# Designing a nanobody against an RTX toxin-activating lysine-acyltransferase

The target is an RTX toxin-activating lysine-acyltransferase from Pseudomonadota, or possibly one domain of it.

Target sequence: MLPAIESNQYVLLKRDGFPIAFCSWANLNLENEIKYLDDVASLVADDWTSGDRRWFIDWIAPFGDSDALYKHMRDNFPNELFRAIRVDPDSRVGKISEFHGGKIDKKLASKIFQQYHFELMSELKNKQNFKFSLVNS

Starting nanobody, numbered sequentially rather than by an antibody scheme: DVQLQESGGGLVQAGGSLRLSCAASGSVLSLIFMGWWRQAPGKEREFVARINKFGFSILADSVKGRFTISIDSAENTLALQMNRLKPEDTAVYYCFALGSDEYWGQGTQVTVSS

The two are predicted to dock like this:
């Protein structure tokens, strides 16, 4: 949370002046993306502004307002793309969800995410320590 | 709409260098990535490098340390500096861009002789 505030890479959603949802994101280079995918607790503050590969870090909607946060992000970040990681605690398999803003065509978003995935897999071809899969959001 | 025009291809001896250029025109402010793919005879297209509008770049493992990708945003010109060229680098090199759509140039031949 503190790195998000320092980089101004967060949204705090309010209803009638009261906080109802929060998200934060990091802008990673490829090296830091690999580090994050290997260990979701590994990022340090300087990593959050290292590149262009954008990842949601926090997504908190304790009163059931996740859909409102999602709509807010689509409307207010209309030309942006994000990914998120979910880790199944039983299998320890990470799953990747994809988000794109409301003005990005779905086919274009898919091609950009495919390019990111291609880059990641090419760099990871010699790594043996983790598994992950692409998940449609 | 975006149009891409490659230049700078040619014949070079192994160990030599070439600089490819790709001029982009049209709706260039919408572009997210520009880059290079290549295709050798009888093979599928192979990714070479891409750069985004902020200067962050990725190069394929086969060309890391030998090729450099850059963009001159004032002239909307993408460049690929190719050093220590090998016969395996022989291919048609295609400029590509991703923005509102996927755009490709016509290709420029690079031939690296032993």
């Amino acid at each position: 949370m503190l790195p998000a505030i320092e980089s101004n890479q967060y949204v705090l959603l309010k209803r009638d002046g009261f906080p109802i949802a929060f998200c934060s994101w990091a802008n990673l280079n490829l090296e830091n993306e690999i580090k994050y995918l290997d260990d979701v607790a590994s990022l340090v503050a300087d990593d959050w502004t290292s590149g262009d590969r954008r990842w949601f870090i926090d997504w908190i909607a304790p009163f059931g307002d996740s859909d409102a946060l999602y709509k807010h992000m689509r409307d207010n970040f209309p030309n942006e793309l994000f990914r998120a990681i979910r880790v199944d605690p039983d299998s320890r398999v990470g799953k990747i969800s994809e988000f794109h803003g409301g003005k990005i065509d779905k086919k274009l978003a898919s091609k950009i995410f495919q390019q990111y995935h291609f880059e990641l897999m090419s760099e990871l071809k010699n790594k043996q320590n983790f598994k992950f899969s692409l998940v449609n959001s | 709409d975006v149009q891409l025009q490659e230049s700078g291809g040619g014949l070079v001896q192994a160990g030599g260098s070439l600089r490819l250029s790709c001029a982009a025109s049209g709706s260039v402010l919408s572009l997210i990535f520009m880059g290079w793919w290549r295709q050798a005879p009888g093979k599928e297209r192979e990714f070479v490098a891409r750069i985004n509008k902020f200067g962050f770049s990725i190069l394929a493992d086969s060309v890391k340390g030998r090729f450099t990708i850059s963009i001159d945003s004032a002239e909307n010109t993408l460049a690929l500096q190719m050093n220590r060229l090998k016969p395996e680098d022989t291919a048609v090199y295609y400029c590509f861009a991703l923005g509102s759509d996927e755009y490709w140039g016509q290709g420029t031949q690079v031939t690296v002789s032993s």

All structures and outcomes here are computed predictions, and none has been tested by experiment.

1. The starting nanobody has no reliable pose on the target, so its CDR1 residue I32 has no contacts to report. What does I32Y do? Result: The swap is predicted to be highly beneficial, and this variant becomes the parent, the design that further swaps build on. Y32 rests against target I112, and its broad ring may help settle the loop on that helix.

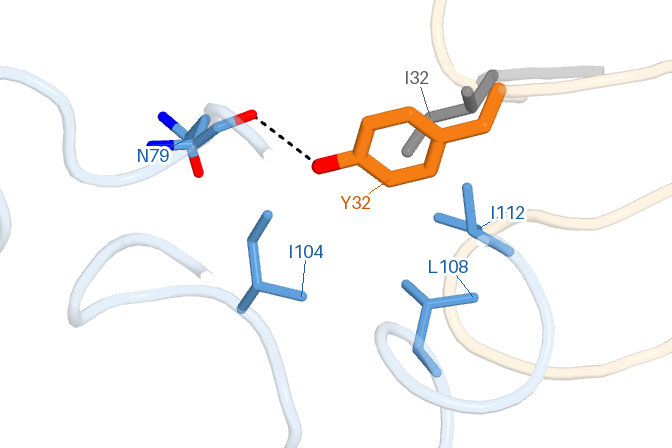
I32Y near target N79, I104, L108 and I112, with the old side chain gray, the new one orange and target residues blue. Only one of the repeated predictions is pictured each time, with dashes for its possible hydrogen bonds; the text follows the consensus of the predictions, so the two can differ.

2. In the binder's CDR3, L98 lies against target K111 and I112. How does the aromatic swap L98F fare? Result: It is predicted to be neutral, so the parent keeps leucine. F98 meets target K111 and Q115, and binder Y32 gains a hydrogen bond to target Y116. The contacts gained and lost may roughly cancel.

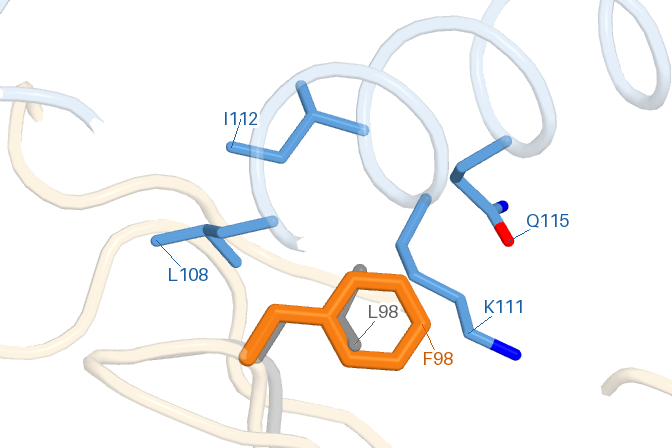
L98F beside target L108, K111, I112 and Q115.

3. Binder R50, in CDR2, forms a salt bridge with target E119 but sits near the similarly charged target R53. What happens when R50I removes its charge? Result: The variant underperforms badly in silico and is dropped. It has no dependable pose, which suggests that the salt bridge outweighs any repulsion.

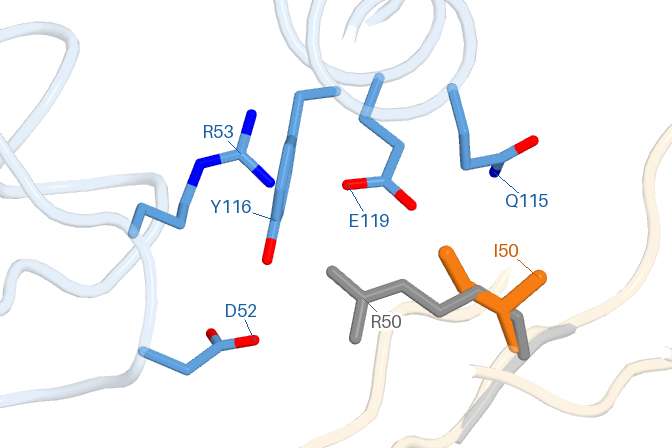
R50I overlaid on the parent's pose, with target D52, R53, Q115, Y116 and E119.

4. G99 in the binder's CDR3 only grazes target L108. What comes of adding a side chain with G99V? Result: The swap is computed to be very unfavorable, and glycine stays. V99 likewise just brushes L108, so the contacts do not explain the loss. The loop may need glycine's backbone freedom.

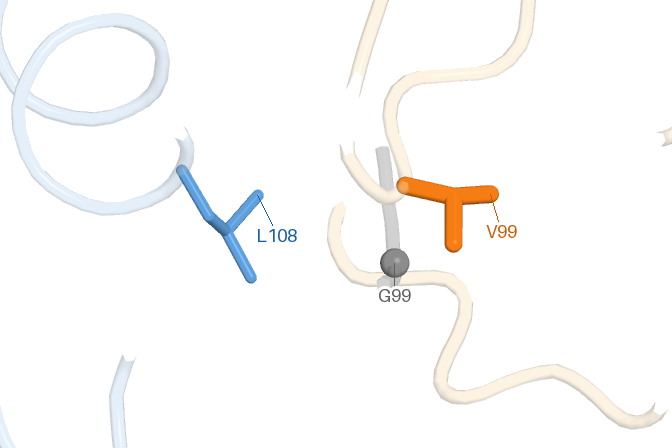
G99V next to target L108.

5. The binder's CDR2 residue F56 covers G51 and D52 in a target loop. What if F56G takes the ring away? Result: The prediction is neutral, and the parent is unchanged. G56 keeps only a faint contact with target D52, so the ring's packing seems to contribute little.

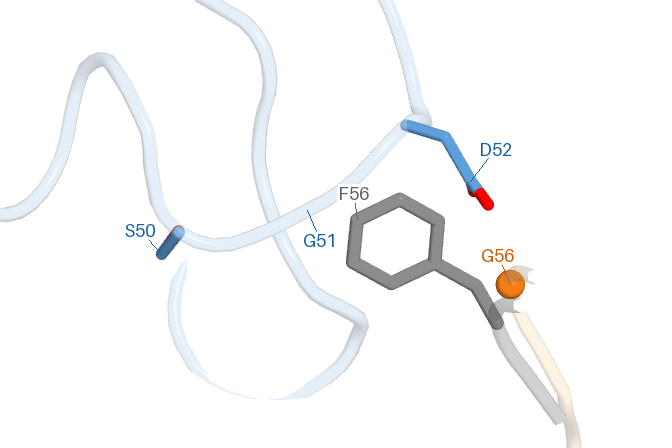
F56G with target S50, G51 and D52.

6. Binder Y32 leans on target I112. How does Y32M, which offers a flexible nonpolar chain, compare? Result: It is predicted to be strongly deleterious, so tyrosine remains. M32 still meets I112, and binder R50 even gains a salt bridge with target D52. These contacts do not account for the decline, though the ring's rigid shape may matter.

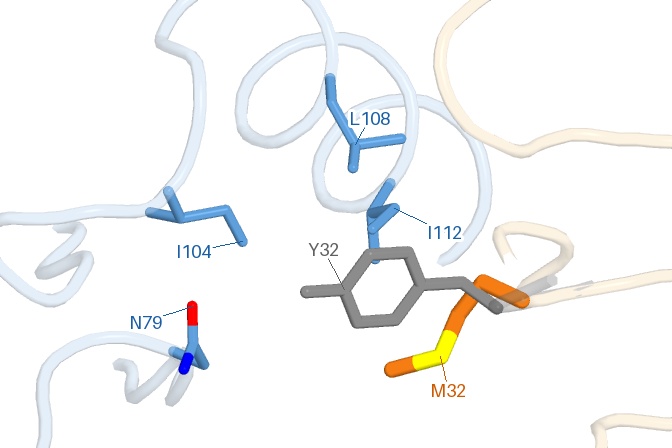
Y32M near target N79, I104, L108 and I112.

7. D101 in the binder's CDR3 hardly reaches target K107. What is the effect of lengthening the acid with D101E? Result: The variant performs about like the parent in silico and is not kept. E101 finds no lasting partner on the target, suggesting that the original contact matters little in this parent.

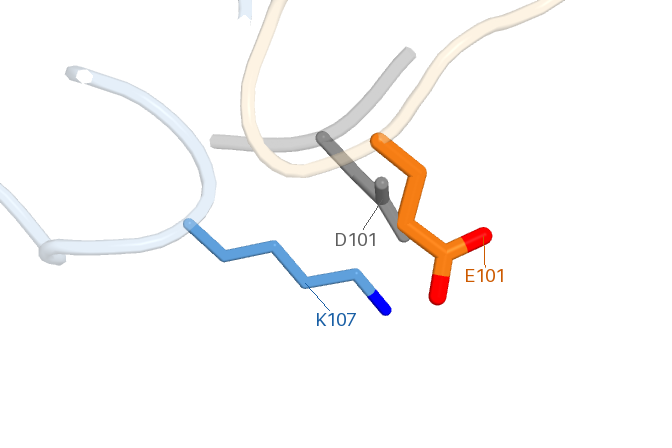
D101E beside target K107.

8. Binder F33, in CDR1, sits against target I112, Q115 and Y116. How does the small, polar replacement F33S do? Result: The swap is computed to be favorable and is carried forward. S33 hydrogen-bonds to target Q115. Elsewhere, binder Y32 and S100 gain hydrogen bonds to target Y116 and D105 respectively, and binder L98 shifts from target I112 to Q115. The smaller side chain may let both loops reseat.

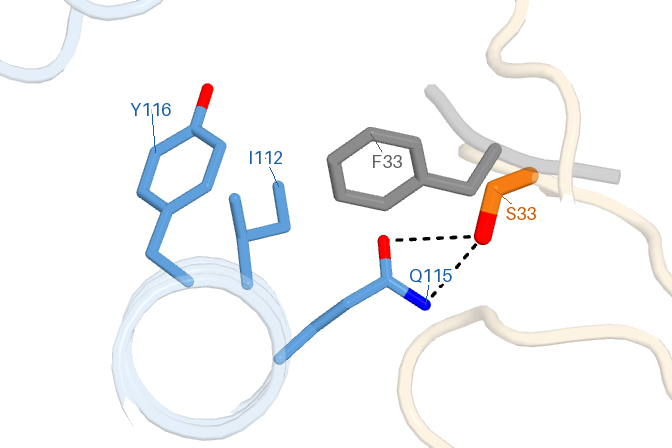
F33S with target I112, Q115 and Y116.

9. Binder Y32 now touches target I112 and also hydrogen-bonds to target Y116. What does Y32M do in this setting? Result: It underperforms the parent by a wide margin in silico and is discarded. No reliable pose emerges. Methionine fares poorly whether or not the parent has that hydrogen bond, which points to the ring as the likelier need.

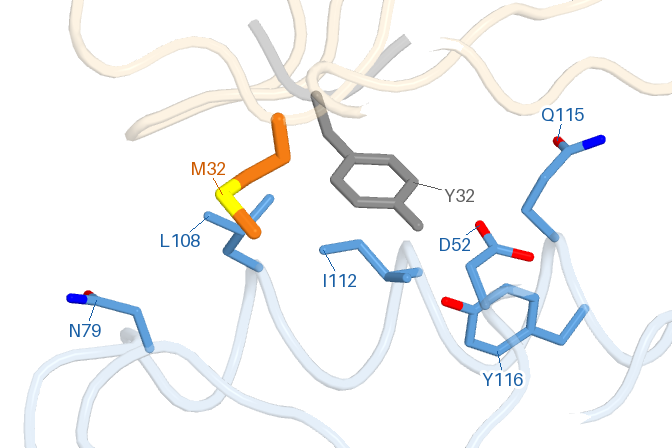
Y32M among target D52, N79, L108, I112, Q115 and Y116.

10. In this parent, binder L98 contacts target K111 and Q115. What follows from shortening it with L98A? Result: A strongly deleterious effect is predicted, and leucine is retained. The variant cannot be placed on the target with confidence. Since phenylalanine is tolerated in an earlier parent, the position probably needs nonpolar bulk to reach the helix.

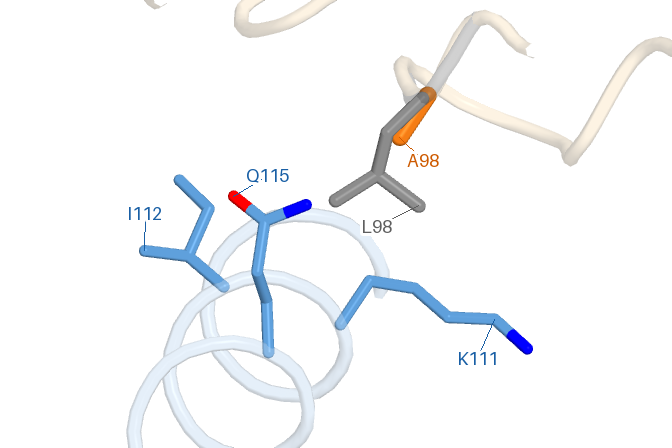
L98A overlaid on the parent's pose, with target K111, I112 and Q115.

11. Binder R50 still pairs with target E119, close to target R53. How does R50Y, large but uncharged, behave? Result: This swap is computed to be highly unfavorable, so arginine stays. As with isoleucine, there is no trustworthy pose. Size alone apparently cannot replace a positive charge facing the target's glutamate.

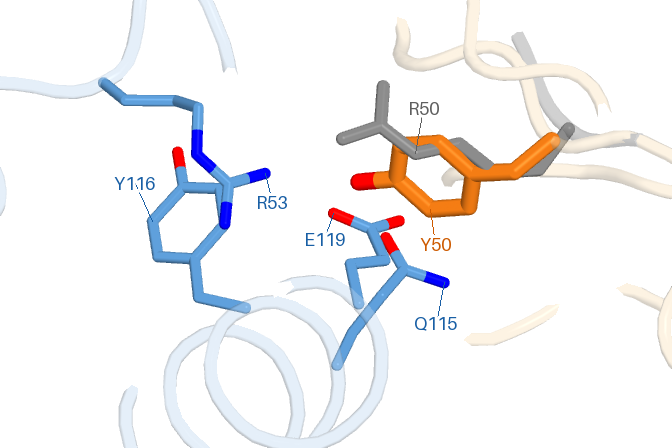
R50Y overlaid on the parent's pose, with target R53, Q115, Y116 and E119.

12. F96 in the binder's CDR3 makes only glancing contact with target Q115. What does F96N change? Result: In silico the variant greatly underperforms, and it is set aside. Its pose becomes uncertain, which so slight a contact does not explain. The ring may support the nanobody's own loop structure.

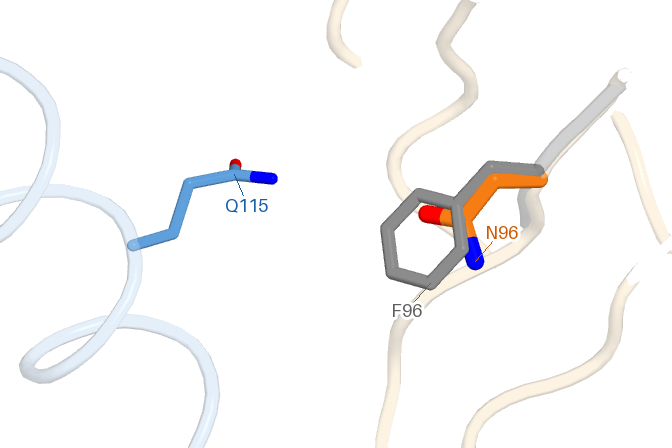
F96N overlaid on the parent's pose, with target Q115.

13. The binder's CDR2 residue I58 nestles against target L30 and E119. What happens when I58D puts an acid there? Result: The swap is predicted to be beneficial and joins the parent. D58 still touches target L30, hydrogen-bonds to its backbone and forms a salt bridge with target R53. These gains probably outweigh its nearness to the target acids D52 and E119. Other contacts shift too: binder W37 meets target E119 and S122, and binder E44 pairs with target K125. Binder Y32 loses its hydrogen bond to target Y116, binder F47 leaves target F118, and binder D61 no longer has its charge close to target E123.

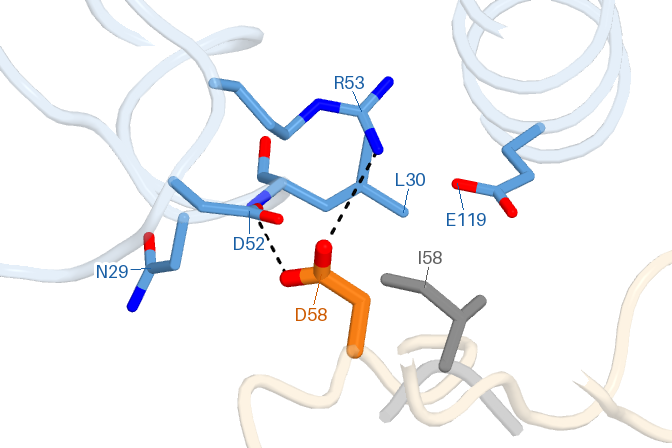
I58D among target N29, L30, D52, R53 and E119.

14. Binder S33 hydrogen-bonds to target Q115. With D58 in place, how does the reversal S33F fare? Result: It is predicted to be neutral, and serine is kept. F33 again covers target I112, Q115 and Y116. Binder R50 gains a salt bridge with target D52, while both it and binder L98 lose their packing against Q115. Serine's earlier advantage seems to depend on the rest of the interface.

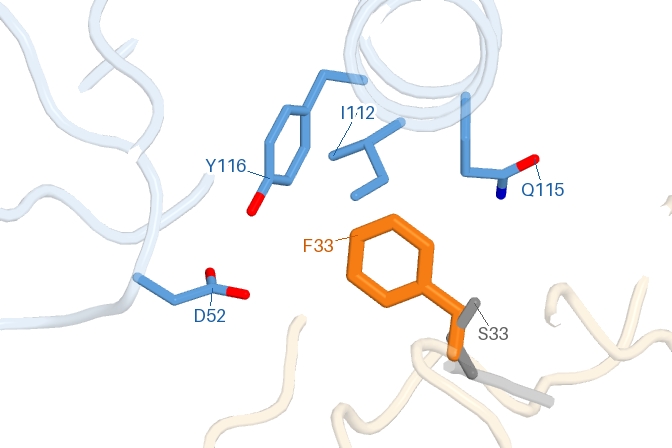
S33F with target D52, I112, Q115 and Y116.

15. Binder D58 engages target L30 and R53 while lying near target D52 and E119. What does D58N, similar in shape but uncharged, do? Result: The change is computed to be very unfavorable, so aspartate remains. N58 rests only on target E119, and the contact shifts that accompany I58D elsewhere are all undone. The negative charge, paired with R53, probably holds that arrangement together.

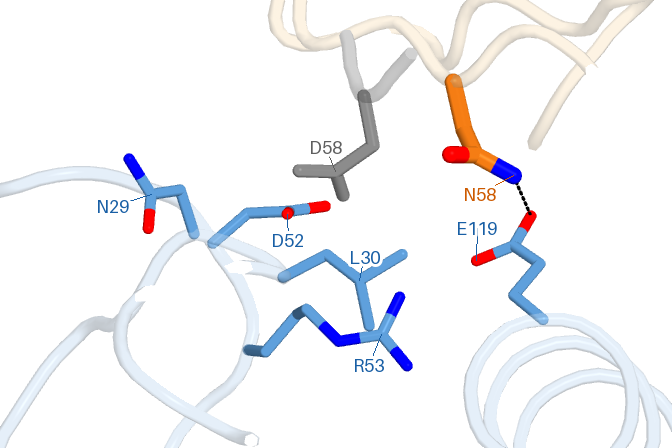
D58N among target N29, L30, D52, R53 and E119.

16. Binder Y32 sits on target I112, now without a hydrogen bond to target Y116. What happens when Y32I restores the starting residue? Result: The swap is predicted to be severely deleterious and is not adopted. The variant has no reliable pose, so binder S33 and D58 apparently cannot make up for the missing tyrosine.

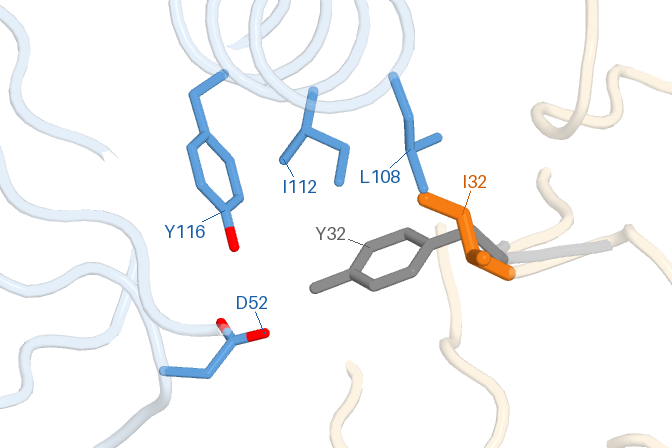
Y32I overlaid on the parent's pose, with target D52, L108, I112 and Y116.

The best design is variant 13, I32Y/F33S/I58D. It far outperforms the starting nanobody in silico, and its interface is predicted with confidence.

Final sequence: DVQLQESGGGLVQAGGSLRLSCAASGSVLSLYSMGWWRQAPGKEREFVARINKFGFSDLADSVKGRFTISIDSAENTLALQMNRLKPEDTAVYYCFALGSDEYWGQGTQVTVSS

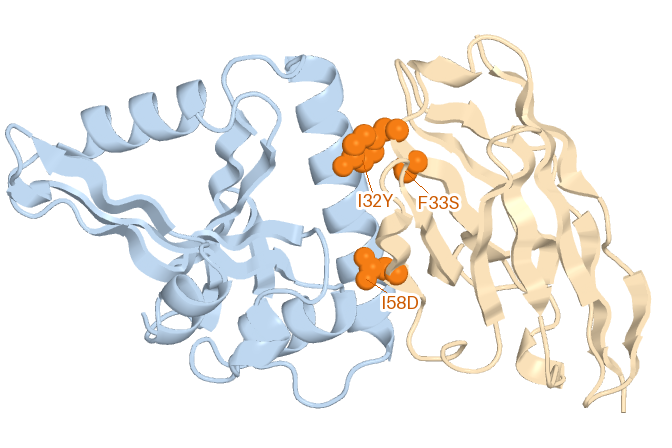
The final complex, with the target pale blue, the binder pale orange and the I32Y/F33S/I58D side chains as orange spheres.

What does this target want from a binder? Along the target helix bearing K111, I112 and Q115, the predictions favor tyrosine at binder position 32 and a bulky nonpolar residue, leucine or phenylalanine, at 98. Position 33 accepts either serine or phenylalanine once D58 is present. In CDR2 they favor complementary charges, with binder R50 facing target E119 and binder D58 facing target R53, even though each also has like charge nearby.

The modelled interface extends onto the nanobody framework, where W37 and F47 lie against the target helix around E119, and E44 and K64 pair with target K125 and E31 respectively. No swap tests these framework residues. Binder positions 56 and 101 each tolerate the one swap tried in an earlier parent, although D101 pairs with target K111 in the final design.

The predictions argue against methionine or isoleucine at binder position 32, uncharged replacements at 50 or 58, and alanine at 98. They also favor keeping binder F96 and G99, where the swaps tried are costly even though both residues scarcely contact the target.